# Mutations at the interface of a minibinder and a cofactor biosynthesis domain

The starting design was a helical minibinder of 65 residues, modelled against a bacterial dinitrogenase iron-molybdenum cofactor biosynthesis domain-containing protein. All structures and binding effects described here were computed, not measured.

Target: MKIAVTSQNRRNITEHAGKCRKFWIYDIEQNRISGRTLLELPIEQSFHQSPPQQAHPLDTVQVLIAGSMGPGLQQRLAAKGIIALVTAETDPDQAVAAYLQGTLSPRGVACTHDHGHDDAHPHAHDH

Starting binder: SLSRRALERAWDFIVDNWDELRREYRRDGNGEGVYRIFRRNFRESRRSLREMVRMFERMDRSWDD

The predicted pose of the binder on its target:
Amino acid sequence: MKIAVTSQNRRNITEHAGKCRKFWIYDIEQNRISGRTLLELPIEQSFHQSPPQQAHPLDTVQVLIAGSMGPGLQQRLAAKGIIALVTAETDPDQAVAAYLQGTLSPRGVACTHDHGHDDAHPHAHDH
Amino acid sequence: SLSRRALERAWDFIVDNWDELRREYRRDGNGEGVYRIFRRNFRESRRSLREMVRMFERMDRSWDD
């Protein structure tokens, strides 16, 4: 099994998966990480720039994890049988380990304390 | 025009700073805030920095941002 994680800076999980061109590719054997390699795509092969009908270097992965992802990319991945996951986790190793343990939060539900999580996100009042 | 290497550096910078660049663009509506961010971070001619702003604007027209 292969899991891709967006990582433009090679250290943190990157938001806006459709624009990313650098990914950690984790090899999973017997539900454990057996290795990882960096995949760097040319700009033209980012999801943003590549046609959805064309073969893509990431077509061989089973899971793609990112800090954020648009609904168009989520639909594109689903059409190829690729599980799309969005997380607030910033460490690629931690996100993959949590996914394998079934503990990865799908959207990073650790909301800010500003207004409480109970029933709503905090207001976007920053002005 | 931008070299291939400069184009890739600009692309990667835009992705890494997307939310900040988009906030600046929405705030002034004319790209001057985005231009100043590029000017601070790249040693390029004024013409090349304006090309980076145009790259950002094309990326901001994404079909599902």

Helix 1 of the binder supplied most of the interface. Its Arg4 formed a salt bridge with target Glu44, and its Leu7, Glu8 and Trp11 gathered around target Ile43. Binder Asp12 paired with target Arg21 and Lys22, while binder Val15, Trp18 and Asp19 lay along the target segment from Glu15 to Lys19. Binder Met59, in helix 3, also reached target Lys19, and the C-terminal tail rested near target Gly70 to Gly72.

Each variant was compared with the reference, the best design up to that point, initially the starting binder.

## Helix 1 and the tail along the target loops

With W11Y/W63Y, the binder was predicted to bind more avidly. Binder Tyr11 kept tryptophan's hydrogen bond to the backbone of target Lys19 and its packing against Lys19, Arg21 and Ile43, but gave up Gln49. In the tail, Tyr63 settled against target His48 and Gln49, where tryptophan had only grazed His48. The smaller rings may have fitted better, although the pose also shifted, separating binder Glu8 from target Ile43 and binder Met59 from target Lys19. This variant became the reference.

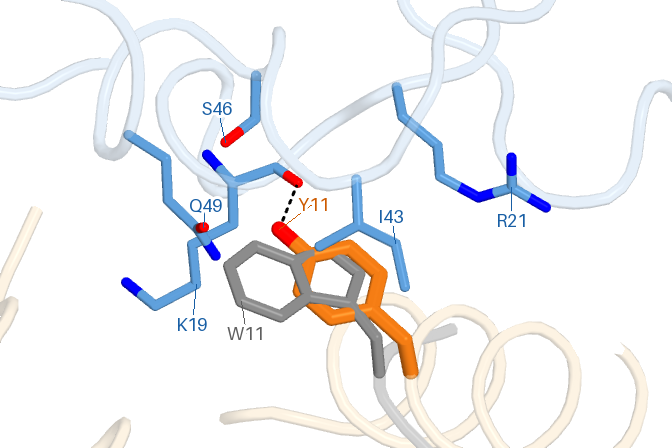
W11Y beside target Lys19, Arg21, Ile43 and Gln49, with the old side chain gray, the new one orange and target residues blue. These views use one predicted model apiece and draw its polar contacts as dashes; the text goes by what most predictions agree on, which may be fewer bonds.

Once L7E/D19N was introduced, the modelled binder was neither tighter nor weaker. Binder Glu7 still packed against target Ile43 but brought a negative charge near Glu44. Binder Asn19 removed a similar repulsion with target Glu15, yet lost the hydrogen bond to His16. Gains and losses may have cancelled, and the reference stood.

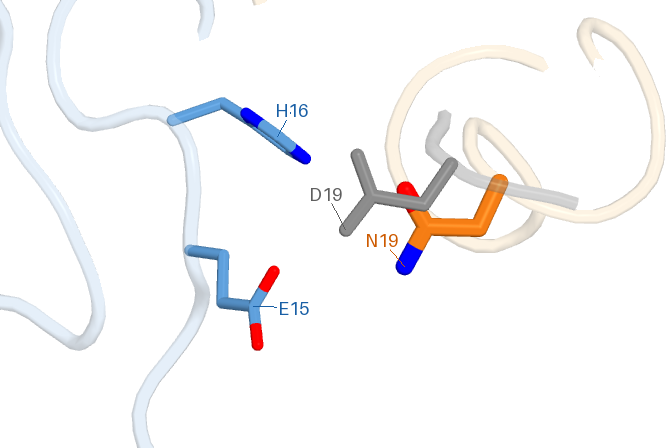
D19N beside target Glu15 and His16.

Upon mutation to D19F/D65N, the complex was predicted to form far less readily. Binder Phe19 lay against target Glu15 and His16 but could not make aspartate's hydrogen bond. Binder Asn65 lost both the salt bridge to target Lys19 and the packing on His16. Either loss of polar pairing could have been responsible, and neither mutation was kept.

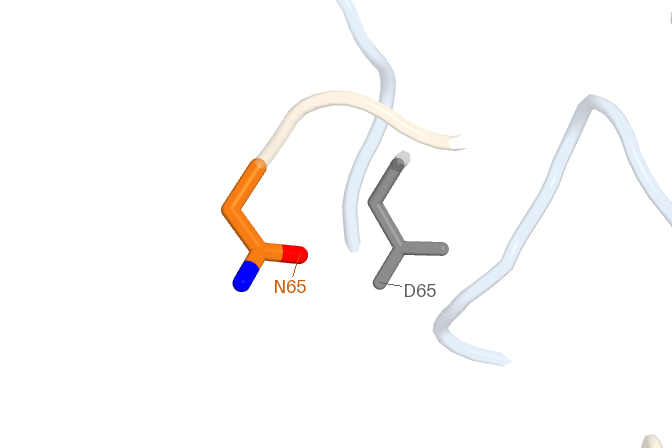
D65N, with the old binder laid onto the new pose and no target residue close enough to be drawn.

In a word, the prediction for D16L/D19N/S48D was better. Binder Leu16 packed against target Gln8 and Asn9, which aspartate had scarcely reached. Binder Asn19 this time hydrogen-bonded to both target Glu15 and His16, as suits a neutral amide beside an acid. Binder position 48, in helix 3, made no lasting contact either way. Because D19N had brought no gain alongside L7E, its value may have depended on its neighbours. All three mutations were carried forward.

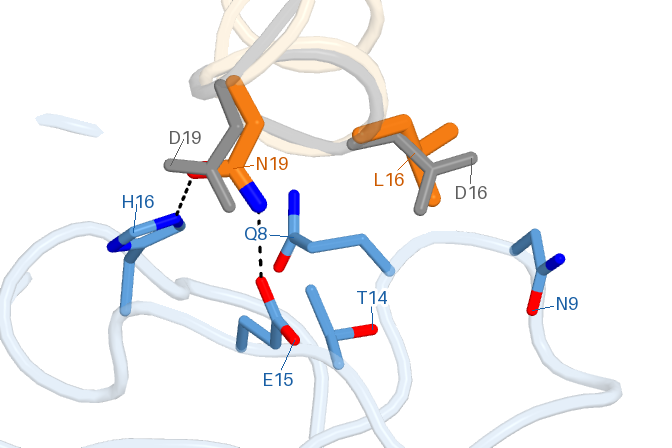
D16L/D19N beside target Gln8, Asn9, Thr14, Glu15 and His16.

## Around target His16, Lys19 and Glu44

W18D/D64S/D65Q was predicted to be far looser than the reference, and no reliable pose emerged. Binder Trp18 had covered target His16 and Lys19, while binder Asp65 had hydrogen-bonded to His16 and Gly70 and formed a salt bridge with Lys19. Binder Asp64 had only brushed target His48. Removing both the ring and the acid from target Lys19 was a plausible cause, and the variant was dropped.

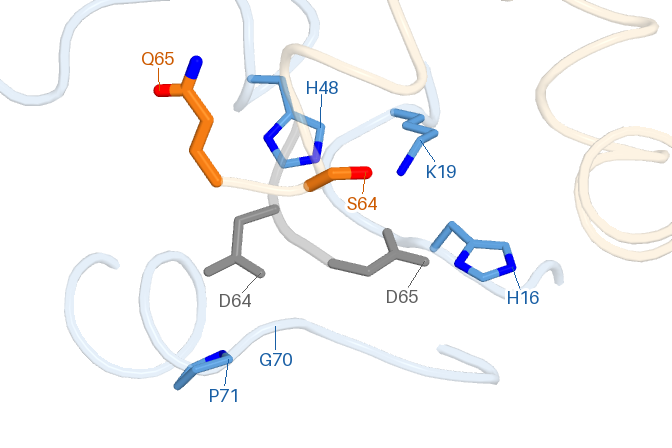
D64S/D65Q laid onto the earlier design's pose, near target His16, Lys19, His48 and Gly70.

Compared with the reference, the binder carrying R4K/Y11W/D65Q showed a loss of predicted affinity. Binder Lys4, although still positive, did not maintain the salt bridge to target Glu44, and binder Gln65 held none of aspartate's contacts. Binder Trp11 kept the backbone hydrogen bond but traded target Arg21 for Gln49. Elsewhere, binder Met59 regained target Lys19, while binder Asn19 and Tyr63 lost their hold on target His16 and His48, respectively. The broken salt bridges offered a likely explanation, and the reference was retained.

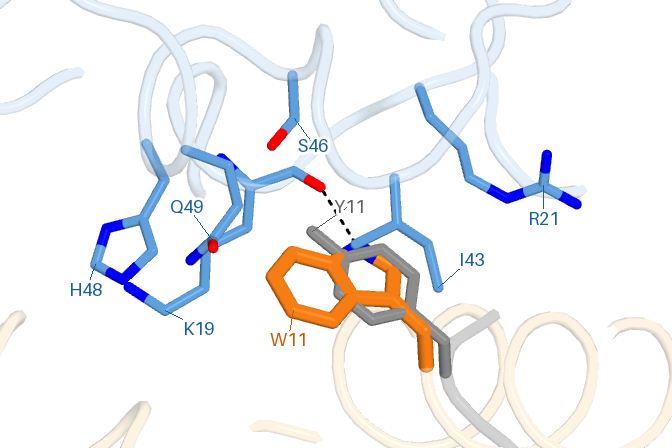
Y11W beside target Lys19, Arg21, Ile43 and Gln49.

With V15I/N19R, the binder was expected to bind less avidly. Binder Ile15 packed against target Gln8, Lys19 and Cys20, just as valine had. Binder Arg19 lost the hydrogen bonds to target Glu15 and His16 and formed no salt bridge, perhaps being too long for so close a partner. Contacts also rearranged at target His48, which gained binder Ser62 and lost Tyr63. Neither mutation was adopted.

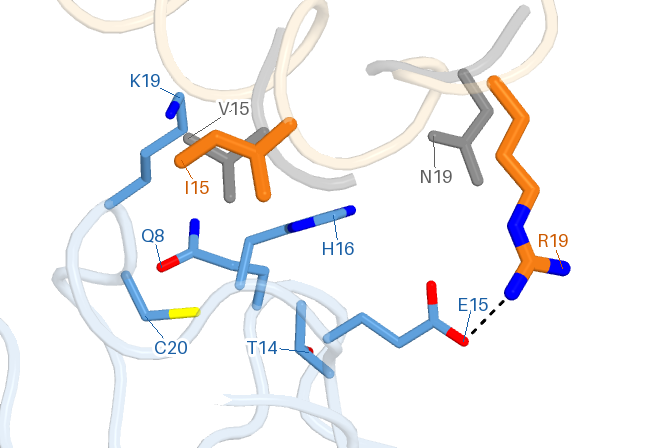
V15I/N19R beside target Gln8, Glu15, His16, Lys19 and Cys20.

Once R4Y/L16R was introduced, the binder became far weaker in the prediction and had no dependable pose. Tyrosine could not reproduce the charge pairing of binder Arg4 with target Glu44, and arginine put a long, charged chain where binder Leu16 had packed against target Gln8 and Asn9. Their effects could not be separated, and both were discarded.

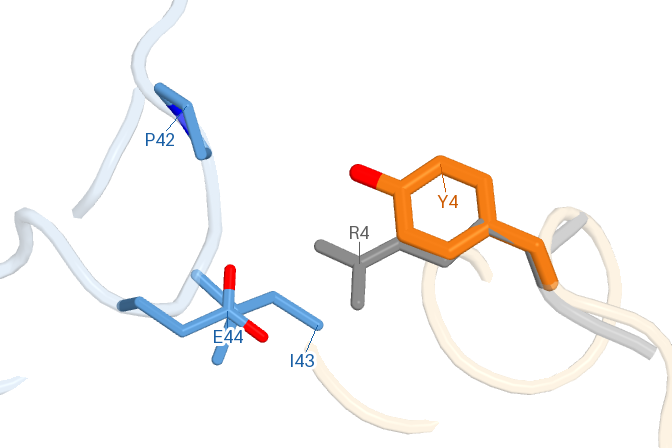
R4Y laid onto the earlier design's pose, near target Pro42, Ile43 and Glu44.

## The contact face of helix 1

Upon mutation to L7E/W18F, the modelled complex formed more readily. Binder Glu7 packed against target Ile43 as leucine had, and binder Phe18 covered target His16 and Lys19 as tryptophan had. The contacts therefore did not explain the gain, although they showed that a smaller ring could serve at position 18. The pair entered the reference.

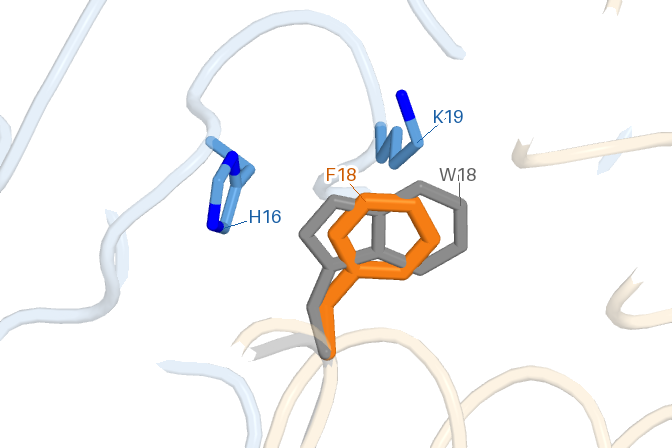
W18F beside target His16 and Lys19.

The computed verdict on D12N/N19L was much worse, with no credible pose. Binder Asp12 had hydrogen-bonded to target Gln8 and formed salt bridges with Arg21 and Lys22, for which asparagine lacks the charge. Leucine likewise could not replace the hydrogen bonds from binder Asn19 to target Glu15 and His16. Both polar sites were probably weakened, and the reference stood.

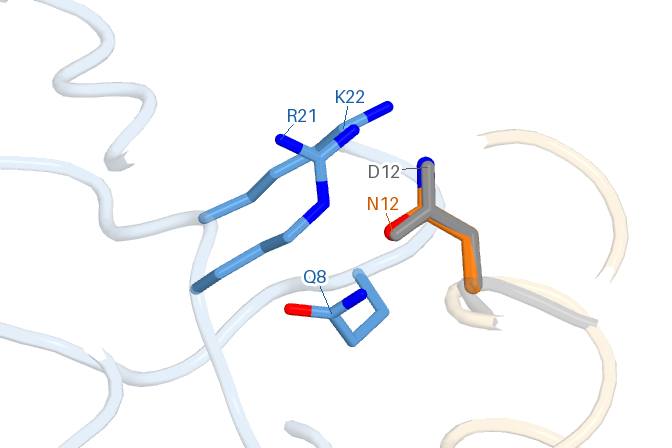
D12N laid onto the earlier design's pose, near target Gln8, Arg21 and Lys22.

Y11R/L16N was expected to be much looser than the reference and could not be placed reliably. The ring of binder Tyr11 had sat among target Lys19, Arg21 and Ile43, where arginine would add positive charge to an already basic patch. Asparagine also offered less nonpolar surface to target Gln8 and Asn9 than binder Leu16 had. The variant was set aside.

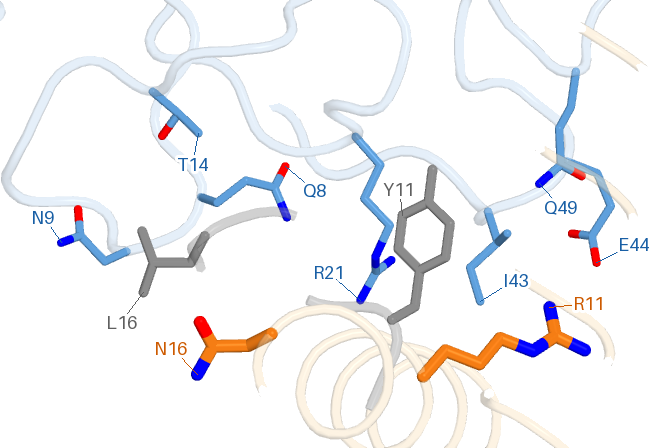
Y11R/L16N laid onto the earlier design's pose, near target Gln8, Asn9, Arg21 and Ile43.

## The C-terminal region and its helix 1 neighbours

Relative to the reference, the binder carrying S62V/Y63G showed a gain in predicted affinity. Binder Val62, at the end of helix 3, packed against target His48, which serine had hardly touched. Binder Gly63 gave up tyrosine's packing on target Lys19 and His48 but hydrogen-bonded to Lys19 through its backbone. Glycine may have let the tail approach more closely while valine took over the packing. Both mutations were carried forward.

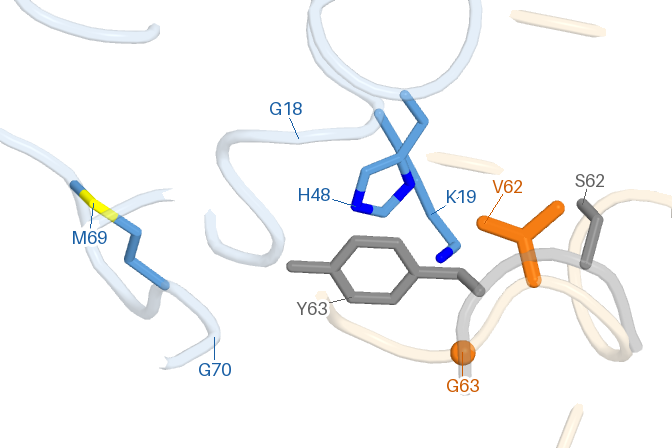
S62V/Y63G beside target Lys19, His48, Met69 and Gly70.

With N19S/G63W, the binder was predicted to bind far less avidly. Binder Ser19 was apparently too short to keep the hydrogen bonds to target Glu15 and His16. Binder Trp63 retained the backbone hydrogen bond and packed against target His16 and Lys19, but binder Phe18 lost those same partners, suggesting that the rings competed for one surface. Binder Val15 also left target Cys20, although binder Glu8 regained target Ile43. The reference was unchanged.

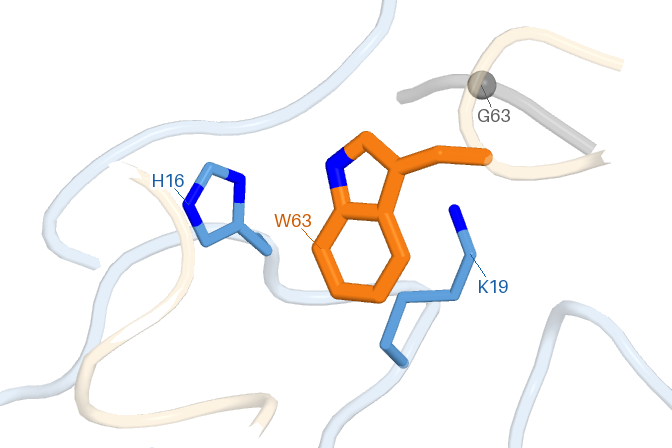
G63W beside target His16 and Lys19.

Once Y11Q/D64E was introduced, the modelled binder became much weaker and lacked a trustworthy pose. Glutamine removed the ring that binder Tyr11 had set against target Lys19, Arg21 and Ile43. In this reference, binder Asp64 held the role played earlier by Asp65, with a salt bridge to target Lys19 and hydrogen bonds to His16 and the Gly70 backbone. The longer glutamate may have disturbed that arrangement. Neither mutation was kept.

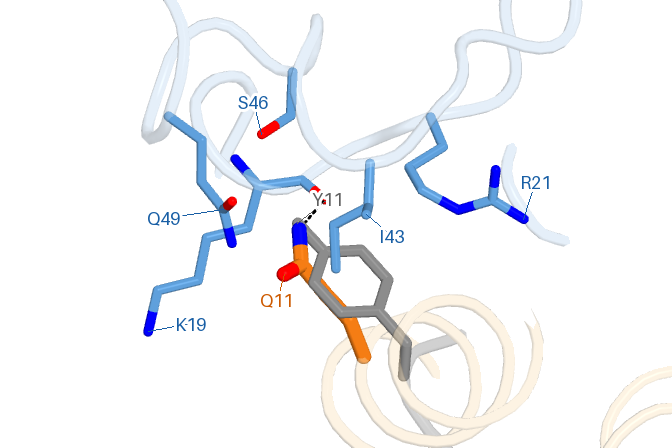
Y11Q beside target Lys19, Arg21, Ile43 and Gln49.

Upon mutation to E8Q/V62I/G63A, the complex was computed to form far less readily, with no well-defined pose. Binder Glu8 had packed against target Arg21, and neutralizing it may have cost attraction there despite easing repulsion from Glu40. Binder Ile62 and Ala63 added bulk where the chain met target His48 and Lys19. The cause among these modest changes remained unclear, and all were dropped.

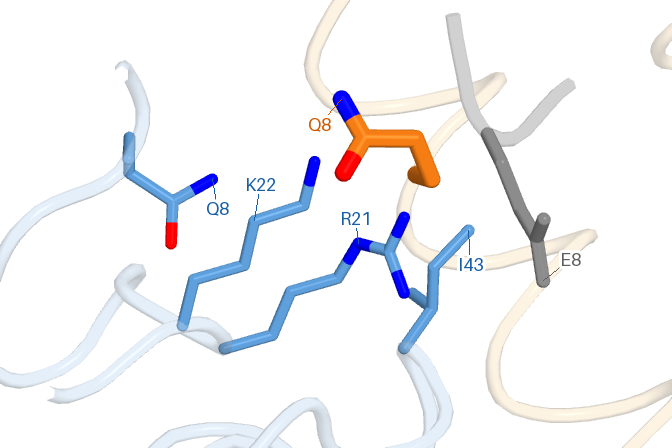
E8Q laid onto the earlier design's pose, near target Gln8, Arg21, Lys22 and Ile43.

## The basic patch and its margins

For Y11R/M59K, the prediction was far worse, and no reliable pose was found. Binder Tyr11 and Met59 had both packed against target Lys19, so the mutations replaced its uncharged neighbours with positive ones. Repulsion and lost packing were plausible causes, and the reference stood.

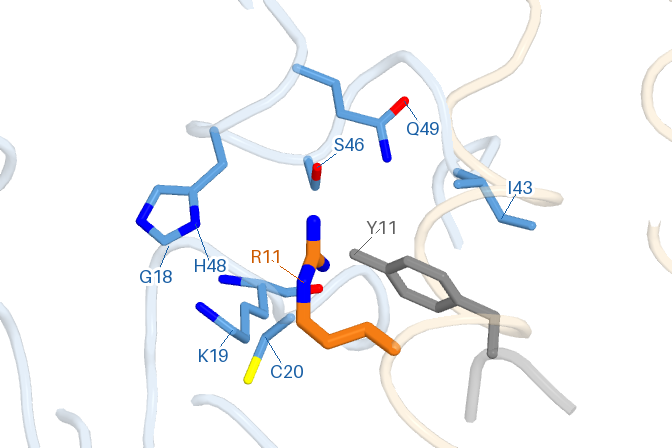
Y11R laid onto the earlier design's pose, near target Lys19, Cys20, Ile43 and Gln49.

E8D/F18Y/N19G was modelled as probably looser than the reference. Binder Asp8 still packed against target Arg21, without the close approach to Glu40, and binder Tyr18 still covered target His16 and Lys19. Binder Gly19, however, lost asparagine's hydrogen bonds and, as a poor helix former, was the likeliest cause. Binder Val15 and Asp65 also lost contacts with target Cys20 and His48, respectively. The variant was not adopted.

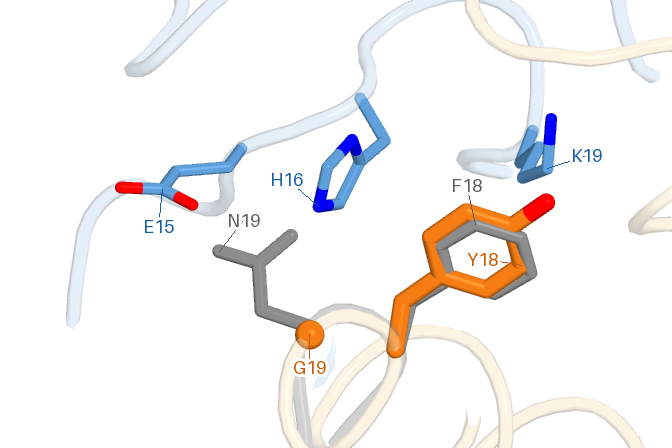
F18Y/N19G beside target Glu15, His16 and Lys19.

Compared with the reference, the binder carrying R4E/D64E showed a loss of computed affinity. Binder Glu4 could not pair with target Glu44. Binder Glu64 still hydrogen-bonded to target His16 but lost the Lys19 salt bridge and the backbone bond to Gly70, suggesting that length mattered as well as charge. Binder Glu7 also left target Ile43, and binder Asp65 lost its backbone bond to target His48. The reference was retained.

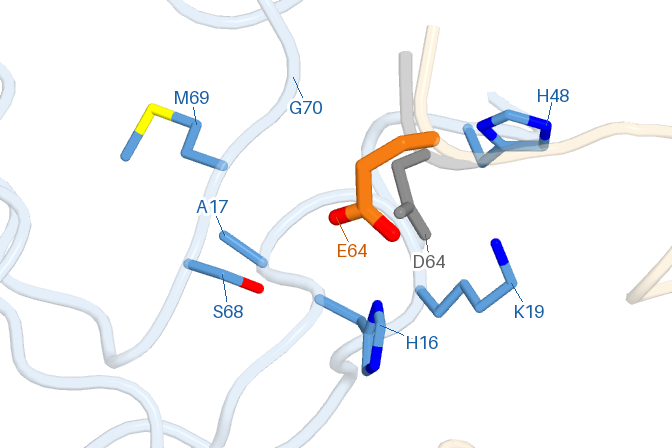
D64E beside target His16, Lys19, His48 and Gly70.

With D12G/M59I, the binder was expected to bind much less avidly, and its pose was unresolved. Glycine removed the bonds from binder Asp12 to target Gln8, Arg21 and Lys22 and may have destabilized helix 1. Branched isoleucine might also have reached target Lys19 less easily than binder Met59 did. Both mutations were discarded.

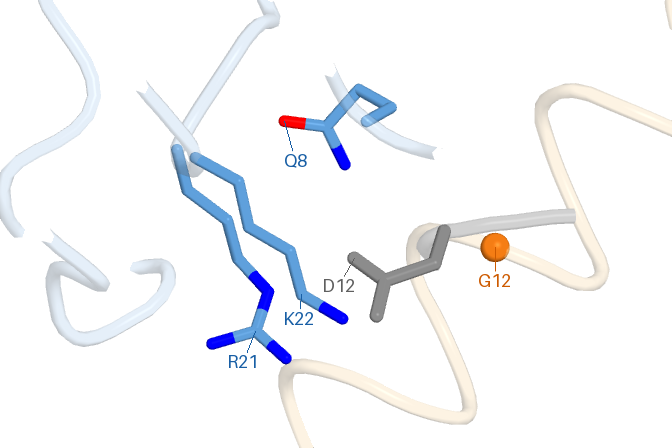
D12G laid onto the earlier design's pose, near target Gln8, Arg21 and Lys22.

## The interface as a whole

The best design was the reference established by S62V/Y63G, which differed from the start by L7E/W11Y/D16L/W18F/D19N/S48D/S62V/W63G. It was predicted to bind far better than the starting binder, and its interface was modelled with confidence.

Final binder: SLSRRAEERAYDFIVLNFNELRREYRRDGNGEGVYRIFRRNFRESRRDLREMVRMFERMDRVGDD

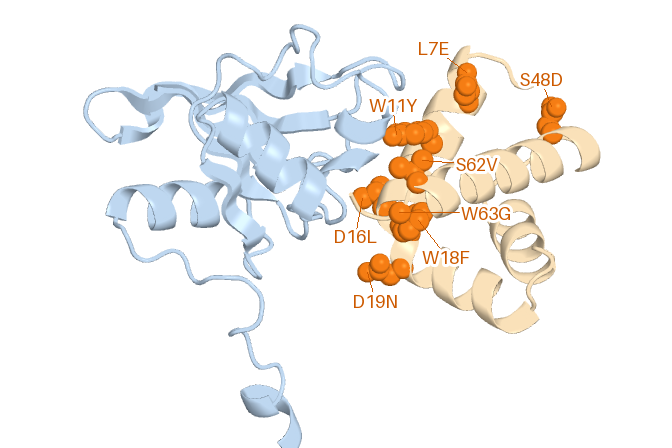
The final complex, with the target pale blue, the binder pale orange and the side chains that differ from the start shown as orange spheres.

Because mutations always came in groups, the preferences at single positions were inferences. The predictions favored surrounding target Lys19 with uncharged packing partners: aromatic rings at binder positions 11 and 18, best as tyrosine and phenylalanine, together with Val15 and Met59. They also favored matched charges, with binder Asp12 facing target Arg21 and Lys22, binder Arg4 facing target Glu44, and a short acid in the tail, finally Asp64, reaching target Lys19.

At the margins, the predictions favored binder Leu16 against target Gln8 and Asn9, and a compact amide, binder Asn19, beside target Glu15 and His16. Binder Val62 against target His48, followed by Gly63, suited the tail's close approach. The changes to avoid, on these predictions, were losing the ring at binder position 11 or 18, adding positive charge near target Lys19, removing or lengthening the salt-bridging acids, giving up the hydrogen bonds at binder position 19, and putting bulk back at position 63 once Val62 was in place.